Interviewer: A cysteine, the hallmark of its family, sits in the site on this NlpC/P60 domain-containing protein from an unclassified Olsenella. The binder is a nanobody.

The target sequence: MPETPQEPEQQPETPPSQGSGGHTPSGGGVATALAQVGKPYVLGTAGPDTFDCSGLVCYSYGYARGRTTYQMINSLKSTGDWKTSMSQLNYGDLIFTSSGHVGIYLGGGQLVHAATPAVGVVVANVWAFYGGGPY

The starting nanobody: QVQLQESGGGLVQAGGSLRLSCAASGSTSGIEVMDWDRQAPGKQRELVATISRGGQIHYADSVKGRFTISRDNAKNTVYLQMNSLKPEDTAVYYCNALGYRGGIDEIEYWGQGTQVTVSS

Here is the predicted structure of the unmutated complex.
């Protein structure tokens, strides 16, 4: 057996599940995320007092696409919703700046995200694009 | 690097119980979240339960009241107690661990999976 960790089958191979309203705000998702602006970043947390990047998504949208950025990316791919161009994103879509960092797209090149321990939850300009899609 | 080792899967009759374990070894100090996913034949992979180092827990609706996730932070081990098992719980169960590597990037580790089969 190899000594190094092997990734299990990471991409779902079966029919996807979808969150409805992923191309438009669900009414609570974006508004909920924006209400958290100014709260601290703490790795491993998903609200109500502190958040990591994927934890803010879980707090705002729930757990239907998993807990972590990897799970969310794989879920979006499995439902056919993974977008590889930022022009394909709508207000309230998930936006990944890397495979390990996620926020919520606000349109106009902006996102809300739990940024870093030094910064916390903020609205910022998108500085990188890895992919995205509707929750 | 982190290695995950699942154990405790097997064949059980409906109504029975199983306890899954997943031990993390290696560079484990940065592991903040551990969770269990499952994938049944012909079904999508789904989150079953997640637990943070601080004890924040979430369960999928399909398992609430029947499954209990717990963790021993000192051993970097997560457990899934599965009671009142049903045939629809049949799946490969995967242990996952979330770490934090430099900057703001998540990094994830996965086990190889353990088969749970519930006969009627």
């Amino acid at each position: 057996m190899p000594e190094t960790p092997q990734e299990p089958e990471q991409q779902p191979e079966t029919p996807p599940s979808q969150g409805s309203g992923g191309h438009t705000p669900s009414g609570g998702g974006v508004a909920t995320a924006l209400a958290q602006v100014g709260k601290p970043y703490v790795l491993g947390t998903a609200g109500p007092d502190t958040f990591d990047c994927s934890g803010l998504v879980c707090y705002s949208y729930g757990y239907a696409r998993g807990r972590t950025t990897y799970q969310m990316i794989n879920s979006l791919k499995s439902t056919g919703d993974w977008k590889t161009s930022m022009s394909q994103l709508n207000y309230g879509d998930l936006i990944f700046t890397s495979s390990g960092h996620v926020g919520i797209y606000l349109g106009g090149g902006q996102l809300v995200h739990a940024a870093t321990p030094a910064v916390g939850v903020v609205v910022a300009n998108v500085w990188a694009f890895y992919g995205g899609g509707p929750y | 690097q982190v290695q995950l080792q699942e154990s405790g899967g097997g064949l059980v009759q409906a109504g029975g119980s199983l306890r899954l374990s997943c031990a993390a070894s290696g560079s484990t100090s940065g592991i903040e979240v551990m969770d269990w996913d499952r994938q049944a034949p012909g079904k999508q992979r789904e989150l079953v339960a997640t637990i943070s180092r601080g004890g924040q827990i979430h369960y999928a609706d399909s398992v609430k009241g029947r499954f209990t996730i717990s963790r021993d932070n000192a051993k970097n081990t997560v457990y899934l107690q599965m009671n009142s098992l049903k045939p629809e719980d049949t799946a490969v169960y995967y242990c996952n661990a979330l770490g934090y590597r430099g900057g703001i990037d998540e990094i994830e580790y996965w086990g190889q999976g353990t088969q749970v089969t519930v006969s009627s």

How does it sit?

Designer: Its CDR3 residue E106 lies against that cysteine, the target's C53, and hydrogen-bonds to target S54 and T69. Numbering is sequential along each chain, and all mutations are in the nanobody. Every structure and outcome here is computed, not measured in an assay.

Interviewer: Is E108Q bad news for binding?

Designer: No, good news: predicted binding rises. The pose shifts, but this CDR3 residue still hydrogen-bonds to target T68 and rests against T68 and Y70, so shedding the charge may be what helps. This variant becomes the reference, the design that further mutations build on.

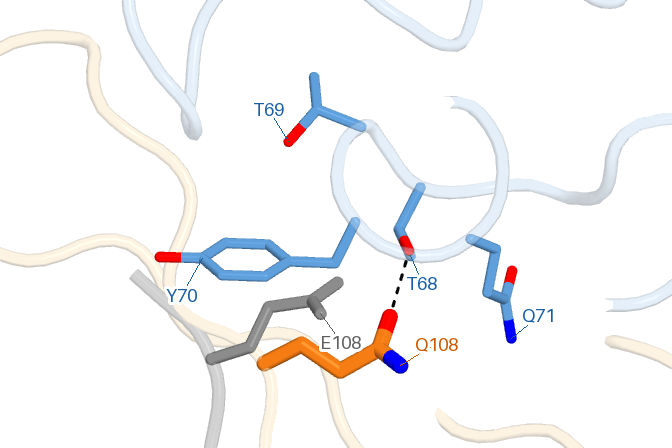
E108Q beside target T68, T69, Y70 and Q71, with the old side chain gray, the new one orange and target residues blue. Throughout, dashed lines are the polar contacts of just the one model drawn; the text goes by what most predictions agree on, which may be fewer bonds.

Interviewer: I only have budget for variants that improve binding. Does Y100V qualify?

Designer: It doesn't; predicted binding falls sharply. Both side chains at this CDR3 position meet target L43, but the pose moves. Valine probably cannot replace the ring's reach and surface.

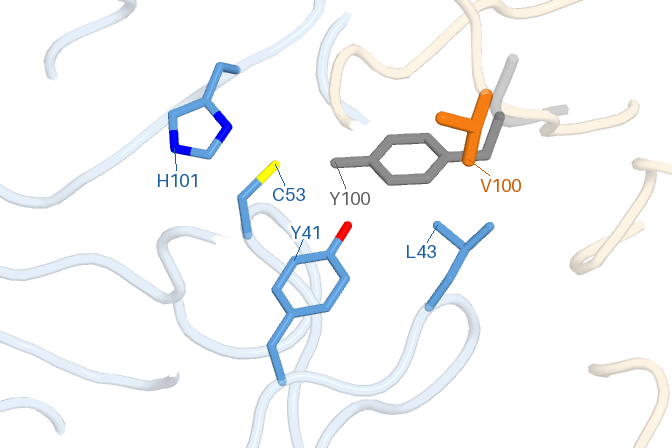
Y100V with target Y41, L43, C53 and H101.

Interviewer: Does D35Y disrupt association with the target?

Designer: Yes, severely, in the model. The CDR1 aspartate hydrogen-bonds to target Q71. Tyrosine bonds to T68 instead and leans on both, while binder T50 moves from target Y63 to R67. The ring may be pushing the nanobody out of position.

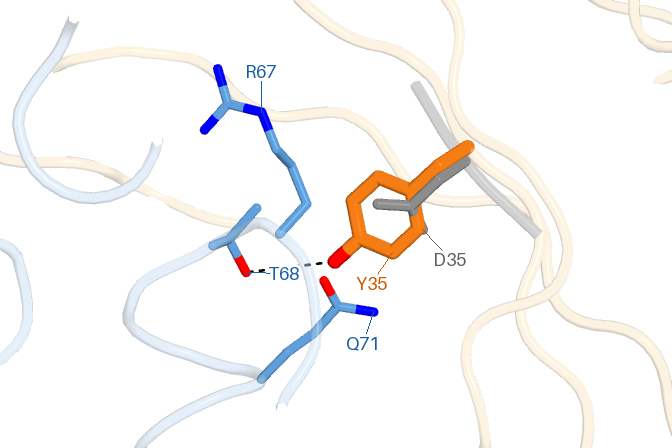
D35Y with target R67, T68 and Q71.

Interviewer: Would H58M leave binding unaffected?

Designer: No, binding is expected to drop. Methionine keeps this CDR2 position against target Y63 in a shifted pose, but a flexible chain may suit that aromatic partner less than histidine's flat ring.

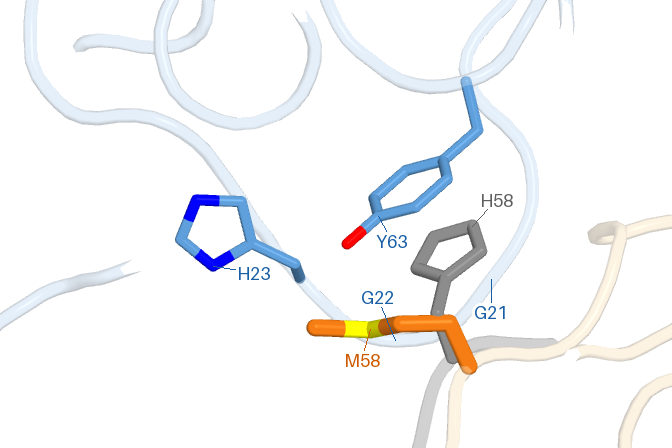
H58M with target G21, G22, H23 and Y63.

Interviewer: Are V33N, N96Y and I104V together bad news?

Designer: Yes, predicted binding suffers badly. In CDR1, asparagine loosens valine's fit against target G44 and R67. In CDR3, position 96 still only grazes target Q71, and V104 adds Y41 and P117 to its T116 contact. Binder L47 and T50 lose target G66 and Y63, respectively. No single mutation can be blamed.

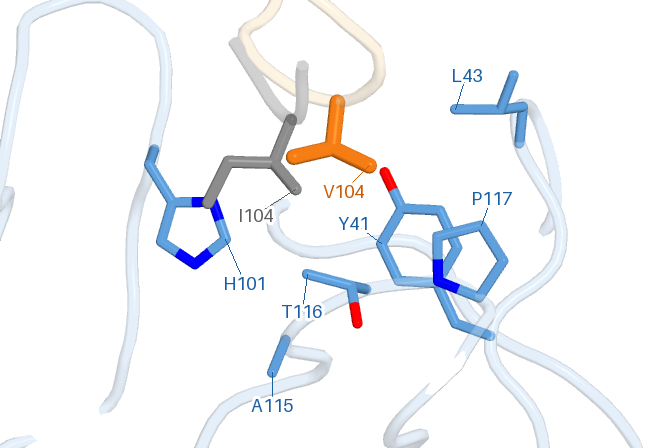
I104V with target Y41, L43, H101, A115, T116 and P117.

Interviewer: Does L98Y earn a place in my budget?

Designer: It doesn't; modelled binding goes far down. The CDR3 leucine rests on target T68, and tyrosine also reaches L43. But binder V33 leaves target R67 and binder T50 leaves Y63, suggesting that the ring displaces its neighbours.

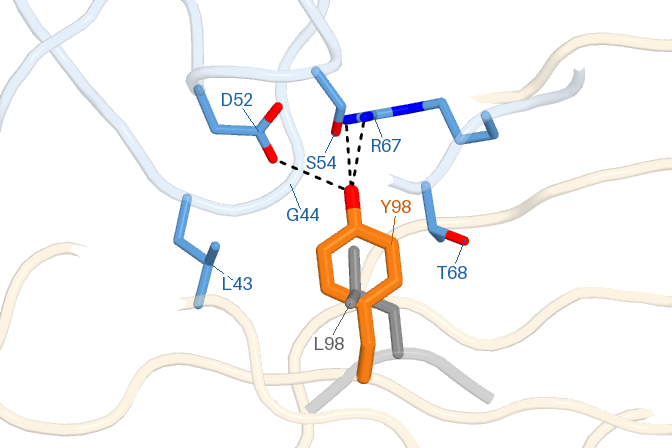
L98Y with target L43, G44, D52, S54, R67 and T68.

Interviewer: Do E32D, Y100N and I104K together disrupt association?

Designer: Yes, predicted association is heavily disrupted. In CDR1, D32 adds target G44 to its L43 contact, and N100 still meets L43. K104 gives up target T116 and merely brushes Y41, while binder T50 loses Y63. Removing the ring at 100 could contribute, but the effects aren't separable.

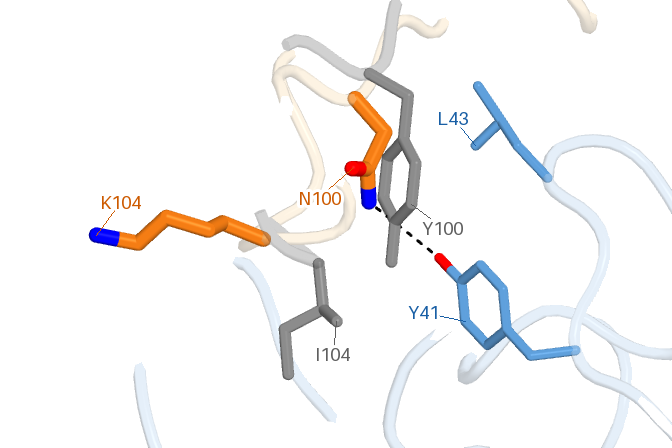
Y100N and I104K near target Y41 and L43, with the old binder laid onto the new pose.

Interviewer: Is it true that I104T would leave binding unaffected?

Designer: No, predicted binding rises. As the pose adjusts, this CDR3 position trades target T116 for Y41 and P117. A smaller, more polar side chain may settle more easily between those loops. The reference now carries E108Q and I104T.

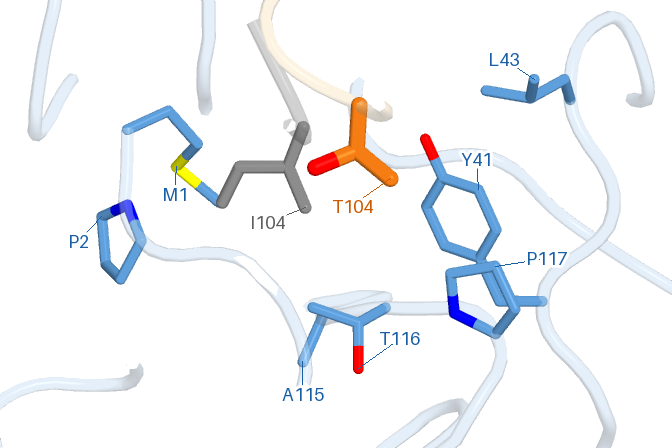
I104T with target M1, P2, Y41, L43, A115, T116 and P117.

Interviewer: Is H58S bad news?

Designer: Yes, predicted binding suffers greatly. Histidine lies against target Y63, whereas the serine variant has no reliable placement to inspect. Alongside methionine's result, that suggests the ring matters.

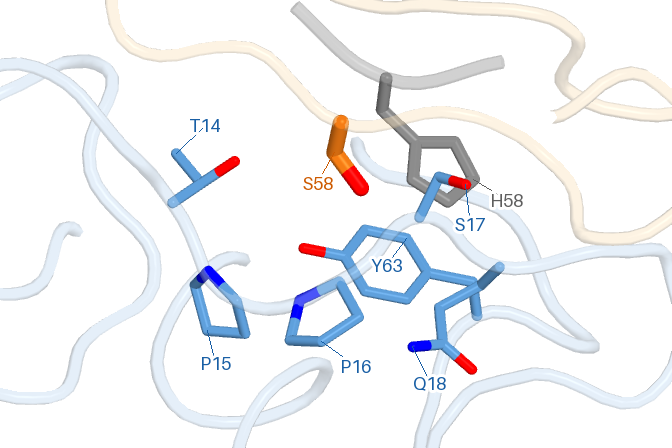
H58S with target T14, P15, P16, S17, Q18 and Y63.

Interviewer: Does D105Y qualify as an improvement?

Designer: It doesn't; computed binding is about flat. The CDR3 aspartate hydrogen-bonds to target S98 and touches G100. Tyrosine bonds to S99 and spreads across all three, while binder Q56 loses its packing with target A46. Gains and losses may cancel, and the reference stays.

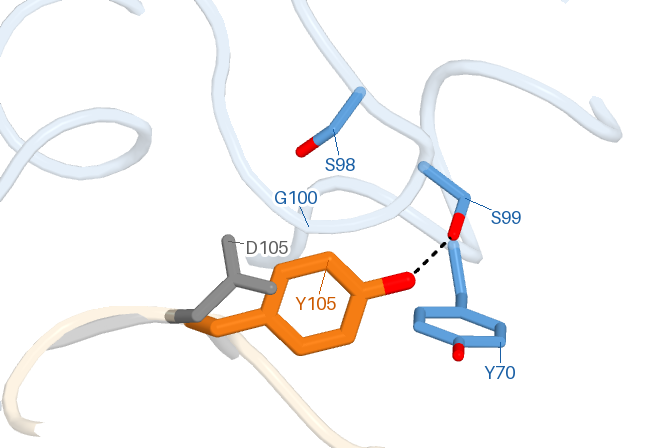
D105Y near target Y70, S98, S99 and G100, with the old binder laid onto the new pose.

Interviewer: Does Y100W disrupt association?

Designer: Yes, drastically, by prediction. In the current reference, Y100 lies against target L43 and hydrogen-bonds to D52 and the G44 backbone. The tryptophan variant cannot be placed with confidence. Like valine, it lacks tyrosine's hydroxyl, so being aromatic is apparently not enough.

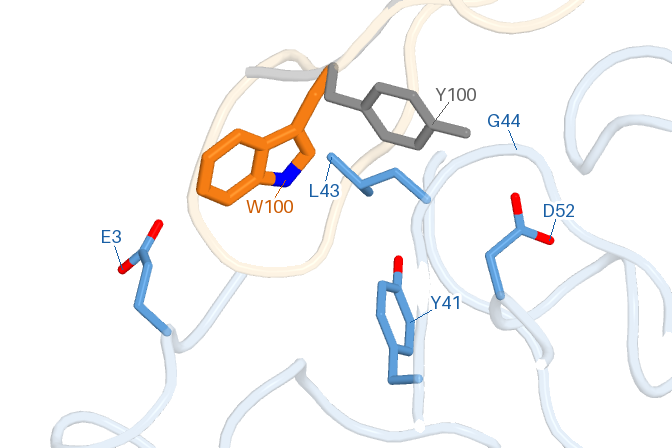
Y100W near target E3, Y41, L43, G44 and D52, with the variant laid onto the earlier design's pose.

Interviewer: Would Q108S leave binding unaffected?

Designer: Yes, essentially unaffected in the model. Serine keeps target Y70 but loses T68, so that hydrogen bond seems dispensable. Elsewhere, binder framework residue Q44 gains contact with target S78, and binder Q56 loses packing with A46. The reference keeps glutamine.

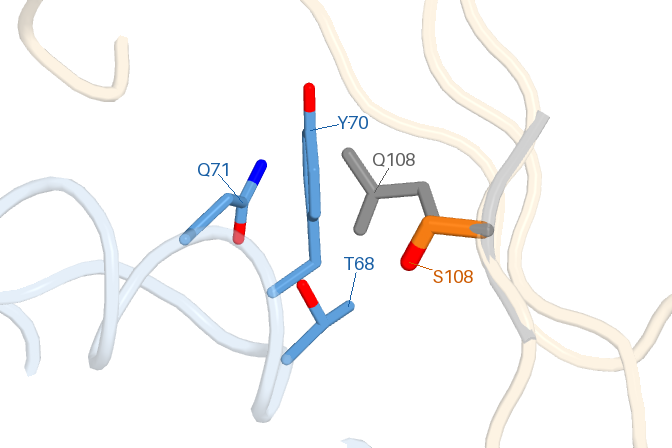
Q108S with target T68, Y70 and Q71.

Interviewer: Is combining E32Q, V33H and Q56W bad news?

Designer: Yes, predicted binding is far weaker. In the reference, E32 touches target L43, V33 meets G44 and R67, and CDR2's Q56 hydrogen-bonds to the backbone of A46 and G47. The variant has no dependable pose. The added rings might crowd that loop, but no mutation is tested alone.

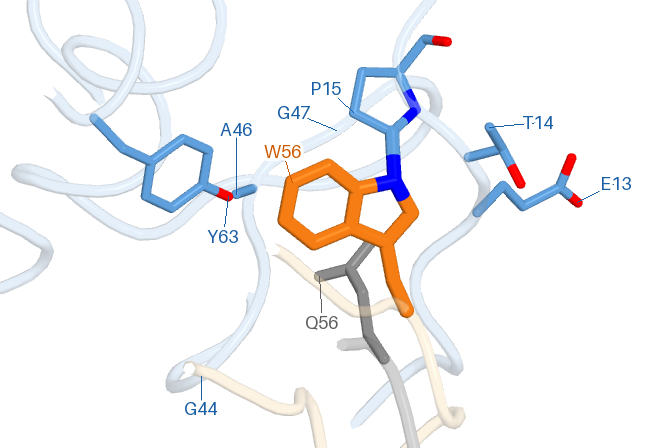
Q56W with target E13, T14, P15, G44, A46, G47 and Y63.

Interviewer: Does Q108Y make my budget?

Designer: It doesn't; expected binding drops steeply. Tyrosine still lies against target T68 and Y70, without the hydrogen bond to T68. Serine loses that bond harmlessly, so bulk is the likelier problem.

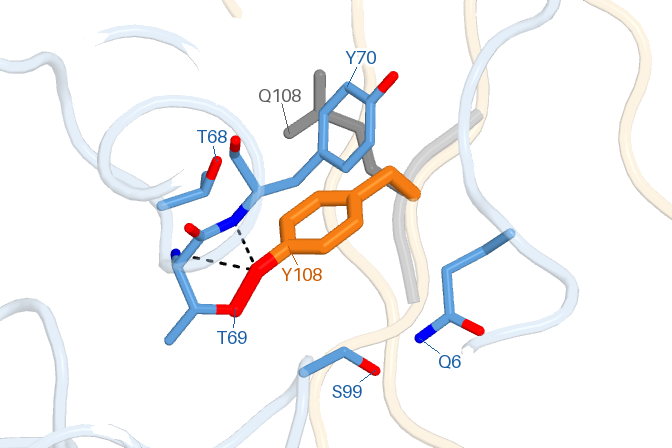
Q108Y near target Q6, T68, T69, Y70 and S99, with the old binder laid onto the new pose.

Interviewer: Does L98F disrupt association?

Designer: Yes, the predicted disruption is severe. Leucine fits against target T68, while the phenylalanine variant finds no convincing arrangement. Since tyrosine also fares badly, this spot probably lacks room for a ring.

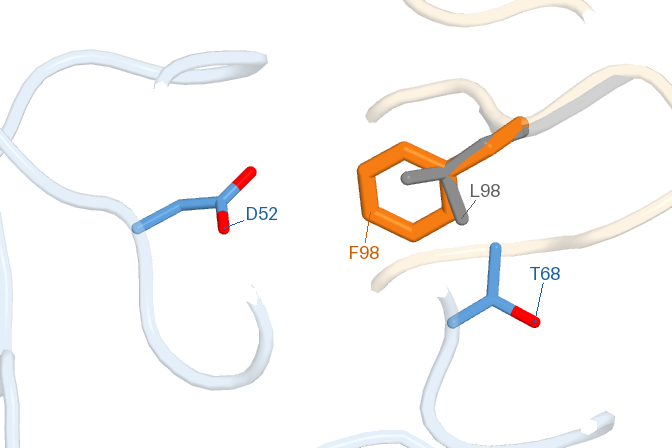
L98F near target D52 and T68, with the variant laid onto the earlier design's pose.

Interviewer: Would S52Q, G103L and D105E together leave binding unaffected?

Designer: No, predicted binding rises. In CDR2, serine only skims target G44, whereas the longer glutamine hydrogen-bonds to Y63 and R67. In CDR3, L103 stays at the fringe, near target Y41, L43 and P117, and E105 keeps the S98 bond but leaves G100. Binder Q44 gains a bond to target S78 and binder R53 meets V42, while binder E32 and Q56 let go of target L43 and A46, respectively. The new bonds may help, but the credit belongs to the set, and all three mutations are kept.

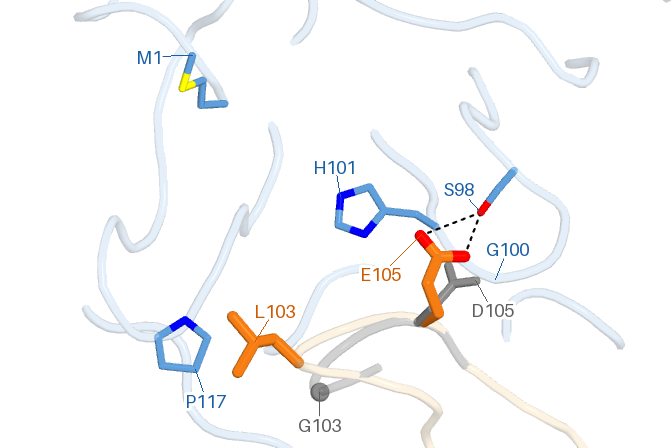
D105E and G103L with target M1, S98, G100, H101 and P117.

Interviewer: Which design is best overall?

Designer: That last variant, carrying S52Q, G103L, I104T, D105E and E108Q. It is predicted to bind far better than the start, with a confidently modelled interface.

Its sequence: QVQLQESGGGLVQAGGSLRLSCAASGSTSGIEVMDWDRQAPGKQRELVATIQRGGQIHYADSVKGRFTISRDNAKNTVYLQMNSLKPEDTAVYYCNALGYRGLTEEIQYWGQGTQVTVSS

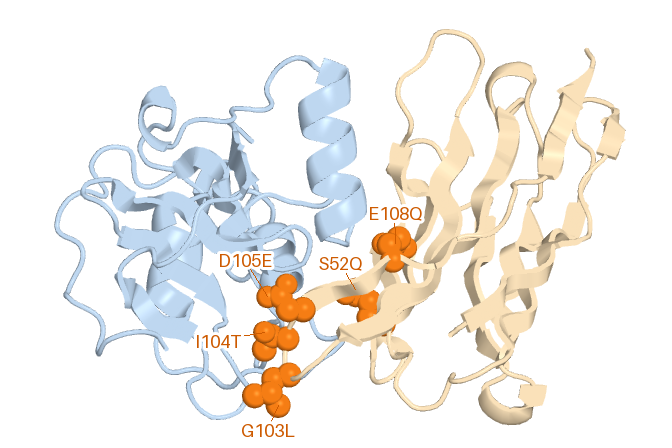
The whole final complex, with the target pale blue, the binder pale orange and side chains that differ from the start as orange spheres.

Interviewer: What does this target want from a binder?

Designer: The predictions favor tyrosine at binder position 100, spanning target L43, G44 and D52, and histidine at 58 against Y63. They favor leucine at 98 by T68, aspartate at 35 by Q71, threonine at 104 by Y41, and a modest, uncharged polar residue at 108 by Y70. Position 105 is more tolerant, and glutamine at 52 is supported only as part of a set. Binder E106 holds its bonds beside the cysteine despite the like charge of target D52, though no variant changes it.

They disfavor aromatic rings at 35, 98 and 108, and every replacement tried at 58 and 100. Extra contacts alone do not promise better predicted binding, especially when they displace existing ones.